User: What is the target, and where does the binder sit?

Model: It is a single-stranded DNA-binding protein from Ligilactobacillus. The site spans a helix, neighbouring strands and several loops, and the binder is a nanobody. Everything said here about structures and outcomes is computed, not measured.

User: The target sequence is: MNQFAGIGRLTKDVQIRQTSSGKSVGSFTLAINGYNDHTDFIRCQIWDKRADNLAKFTHKGSQIGVTGRINTGSYQDRDGKTVYTTDVVVGQFDLLDPKQDKPDPYNQQNVDDGGVNGPQTDDGQQIDIQDDDLPF

The starting nanobody, numbered sequentially rather than by an antibody scheme, is: QVQLQESGGGLVQAGGSLRLSCAASGSSFGSAYMGWYRQAPGKQRELVAHSTYRGYTRYADSVKGRFTISRDNAKNTVYLQMNSLKPEDTAVYYCNAARLNANNEADEYWGQGTQVTVSS

Binder Y33, in CDR1, rests against K56 and F57 of the target helix. What does Y33→F do?

Model: It comes out level in the prediction, so the start remains the parent, the design that substitutions build on. F33 touches the same pair in a shifted pose, suggesting that the ring suffices without its hydroxyl.

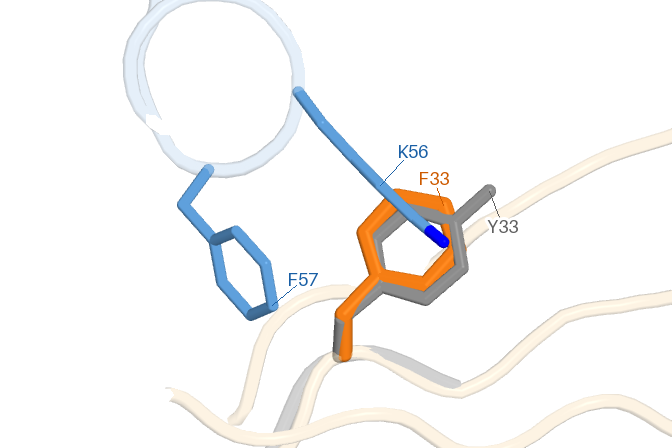
Y33→F beside target K56 and F57, with the old side chain gray, the new one orange and target residues blue. Only one of the repeated predictions is pictured each time, with dashes for its possible hydrogen bonds; the text follows the consensus of the predictions, so the two can differ.

User: What about Y33→F + G55→K? Binder G55, in CDR2, has no steady contact.

Model: Again the prediction is a tie, and the parent stays. K55 reaches target Q108, with no evident benefit.

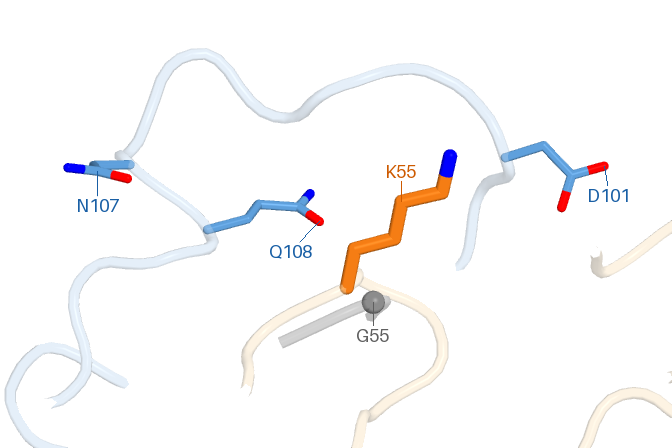
G55→K near target D101, N107 and Q108.

User: Binder A32, in CDR1, also lacks a steady contact. How does A32→Q fare?

Model: It comes out ahead in the prediction and becomes the parent. The pose shifts and Q32 lies against target F57. The longer side chain probably covers part of the ring that alanine cannot reach.

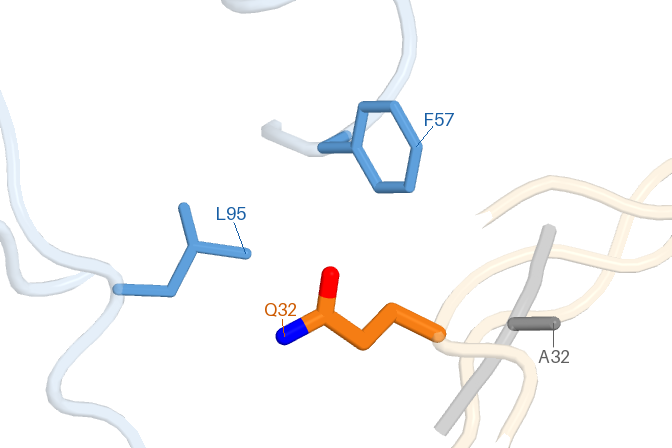
A32→Q with target F57 and L95.

User: In this parent, binder R54 in CDR2 leans on target D97. And R54→T?

Model: The prediction puts it ahead, so T54 is kept. Threonine still touches D97 as the pose adjusts. A positive charge seems unnecessary here, and a compact side chain may fit the loop more easily.

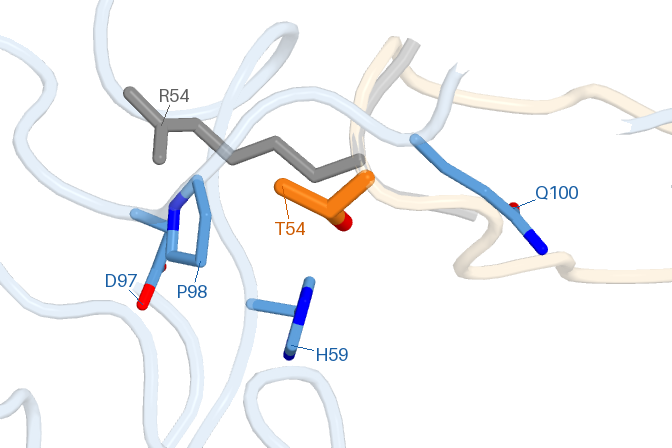
R54→T near target H59, D97, P98 and Q100.

User: Binder L100, in CDR3, nestles among target N53, F57, F93 and L95. What happens with L100→Y?

Model: This one comes out behind in the prediction, and leucine stays. Y100 hydrogen-bonds to the F93 backbone but leaves N53. Despite new contacts elsewhere, binder N103 loses its backbone hydrogen bond to target R50, and binder N104 stops packing against F93. The bulky ring probably displaces CDR3.

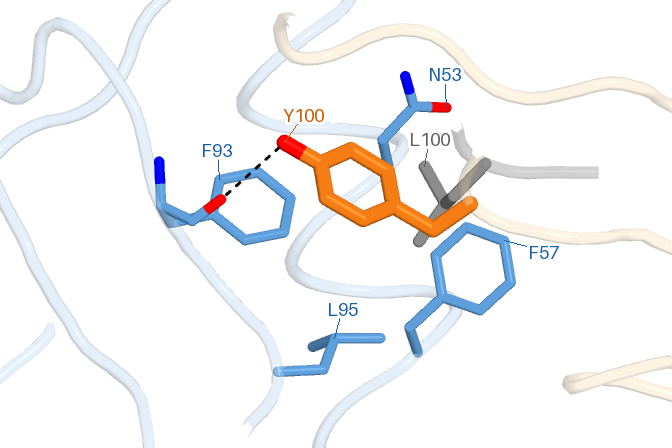
L100→Y among target N53, F57, F93 and L95.

User: Take T54→N + A106→I. Binder T54 touches target D97, while A106 in CDR3 only grazes target N53 and F57.

Model: Together they come out ahead in the prediction and are carried forward. N54 hydrogen-bonds to target H59 and D97, and I106 fits against N53, K56 and F57. Binder framework Y37 also gains a hydrogen bond to K56. Fuller coverage of the helix or the polar contacts could be responsible, as neither substitution is tested alone.

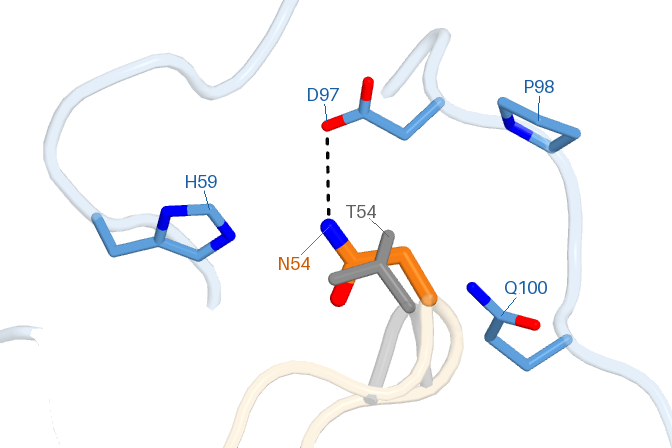
T54→N with target H59, D97, P98 and Q100.

User: Binder G55 now brushes target Q100. What of G55→R?

Model: It falls behind in the prediction and is dropped. R55 reaches target P103, but the pose moves, pulling binder T52 off target F57 and binder Y53 off target L95. With lysine's earlier tie, this suggests that a long positive side chain offers little here.

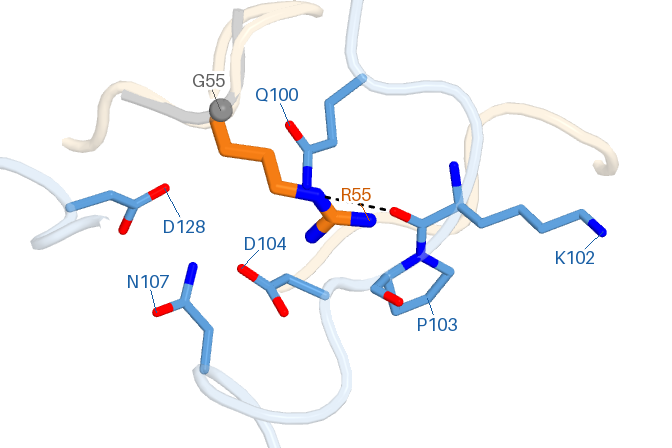
G55→R near target Q100, K102, P103, D104 and N107.

User: Consider R58→G + N104→G. Binder R58, in CDR2, forms a salt bridge with target D13. Binder N104 lies against target R50 and F93, and hydrogen-bonds with N53 and the F93 backbone.

Model: The pair comes out far behind in the prediction, so the parent stands. No reliable pose emerges, leaving no new contacts to describe. Losing two polar anchors and loosening the backbone could both matter, and this trial cannot separate the substitutions.

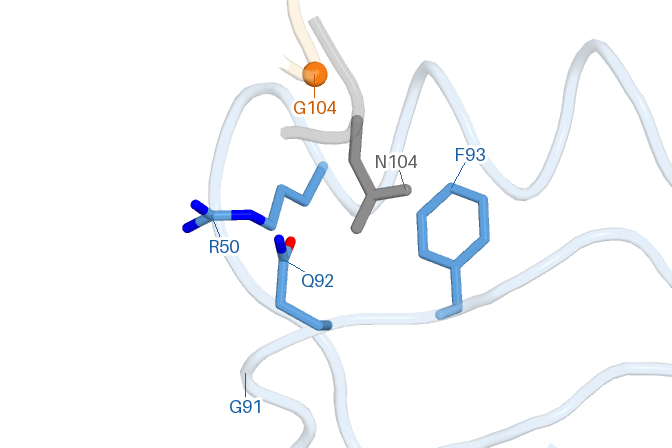
N104→G, overlaid on the parent's pose, with target R50, G91, Q92 and F93.

User: Back at binder L100, among target N53, F57, F93 and L95, how does L100→M do?

Model: The prediction finds little difference, and L100 remains. Methionine touches the same residues. This patch seems to accept a medium-sized aliphatic side chain more readily than tyrosine.

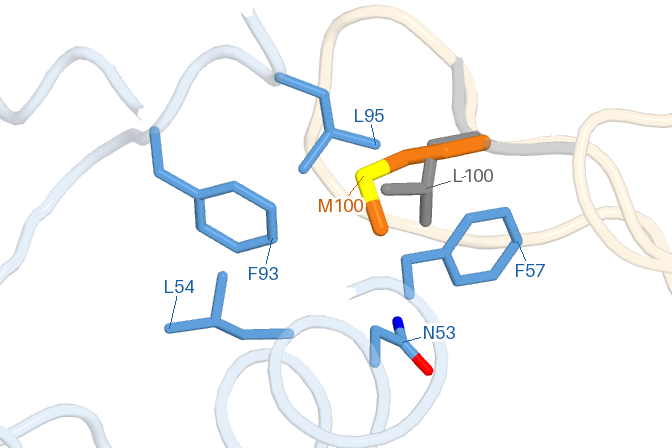
L100→M among target N53, L54, F57, F93 and L95.

User: In CDR2, binder T52 touches target F57. Binder Y53 lies along target L95, D97, P98 and K99, hydrogen-bonding to the backbones of D97 and Q100. What does T52→L + Y53→S give?

Model: A new parent, since it comes out ahead in the prediction. L52 meets F57 and T58. S53 keeps only the K99 contact and the backbone pairing with Q100, while binder framework N73 gains a hydrogen bond to the Q100 backbone. Leucine may suit F57 better, or serine may let the loop settle closer, but the credit cannot be divided.

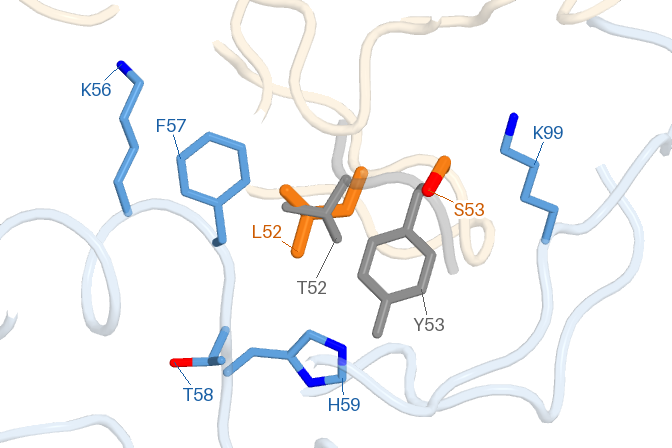
T52→L + Y53→S with target K56, F57, T58, H59 and K99.

User: Binder Y59, in CDR2, makes no lasting contact. Does Y59→Q matter?

Model: It comes out about even in the prediction and is not kept. Q59 also stays clear of the target, which probably explains the tie, although binder N73 now touches target D101.

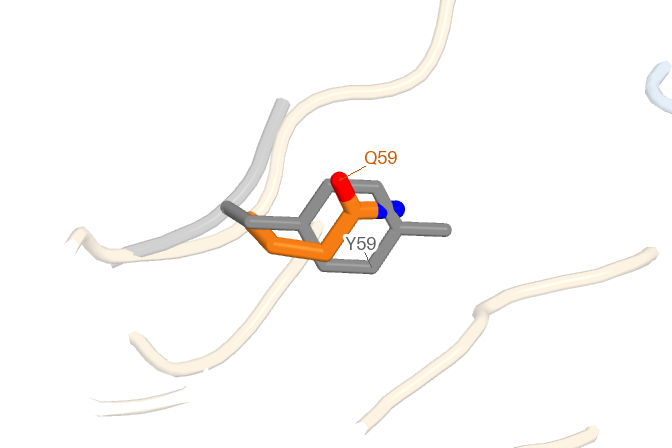
Y59→Q, with no target residue close enough to be drawn.

User: And N54→S + R58→G? Binder N54 hydrogen-bonds to target H59 and D97, and R58 pairs with target D13.

Model: The prediction has it level, leaving the parent unchanged. S54 merely skims target D97 through Q100, and G58 makes no steady contact. Both the hydrogen bonds and the salt bridge look dispensable. That points to N104→G in the earlier large setback, though the parent differs.

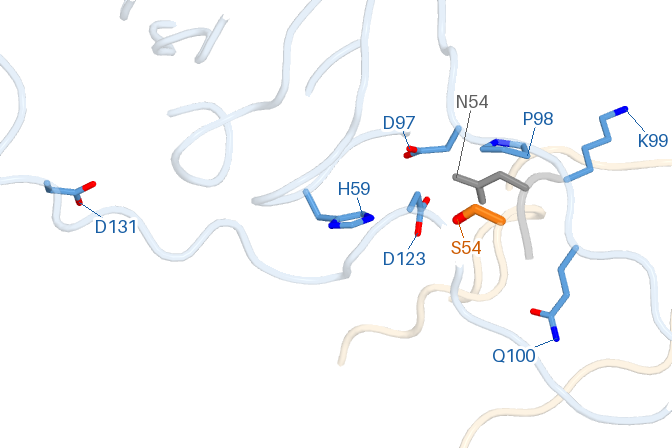
N54→S near target H59, D97, P98, K99 and Q100.

User: Binder I106 covers target N53, K56 and F57. How about I106→L?

Model: Neither leads in the prediction, so isoleucine stays. L106 keeps K56 and F57 but leaves N53, and binder E108 loses its salt bridge to K56. Hydrophobic bulk may matter more here than exact branching.

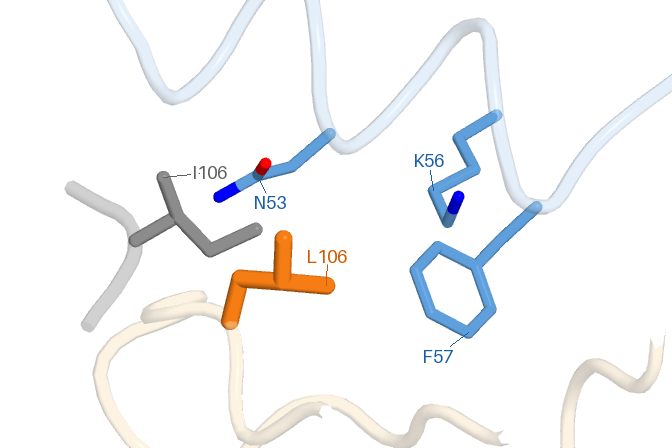
I106→L against target N53, K56 and F57.

User: What about Y33→F + N54→T? Binder Y33 rests on target K56 and F57, and N54 bonds to target H59 and D97.

Model: This combination comes out ahead in the prediction and takes over as parent. F33 keeps both contacts, while T54 touches D97 without the hydrogen bonds. The contacts do not explain the gain. Y33→F alone tied earlier, but in another background, so threonine cannot be given sole credit.

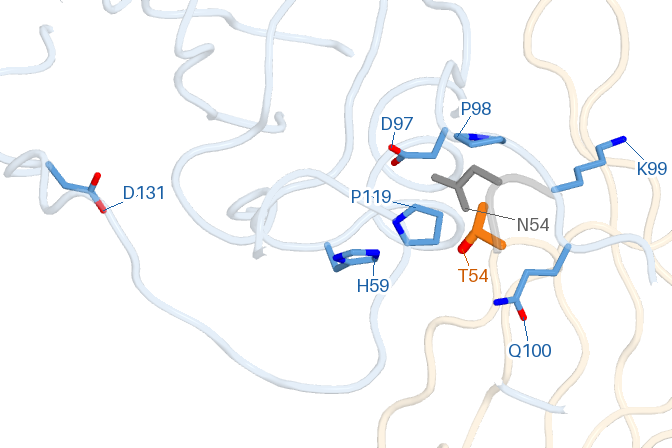
N54→T near target H59, D97, P98, K99 and Q100.

User: Binder S53 touches target K99 and pairs with the Q100 backbone, and binder Y56 in CDR2 lies against target H59. What does S53→K + Y56→L do?

Model: In the prediction it lands far behind and is discarded. The pose shifts, yet both new residues keep the same partners, so the contacts give no explanation. Lysine beside K99 may be repelled, or H59 may prefer an aromatic neighbour.

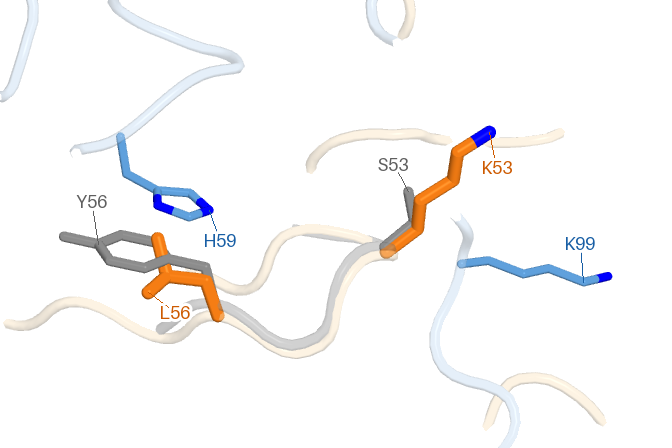
S53→K + Y56→L with target H59 and K99.

User: Which design is best overall, and what does this target want?

Model: The best carries A32→Q + Y33→F + T52→L + Y53→S + R54→T + A106→I. It comes out far ahead of the start in the prediction, with a confidently modelled interface: QVQLQESGGGLVQAGGSLRLSCAASGSSFGSQFMGWYRQAPGKQRELVAHSLSTGYTRYADSVKGRFTISRDNAKNTVYLQMNSLKPEDTAVYYCNAARLNANNEIDEYWGQGTQVTVSS

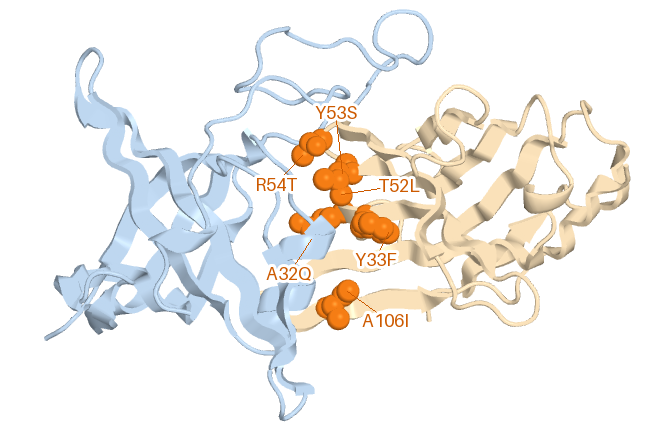
The final complex, with the target pale blue, the binder pale orange and side chains that differ from the start as orange spheres.

The predictions favor surrounding target F57 with binder Q32, an aromatic ring at 33, and aliphatic side chains at 52, 100 and 106. Position 100 also reaches target F93 and L95, and takes leucine or methionine. Target K56 finds polar partners in binder Y37, N96 and E108, while binder N104 appears to anchor CDR3 at target R50, N53 and F93.

Along the target loop from D97 to Q100, the predictions favor small polar residues at binder 53 and 54, with Y56 kept against target H59. The salt bridge from binder R58 seems optional. They argue against tyrosine at 100, arginine at 55, glycines at both 58 and 104, and lysine at 53 combined with leucine at 56.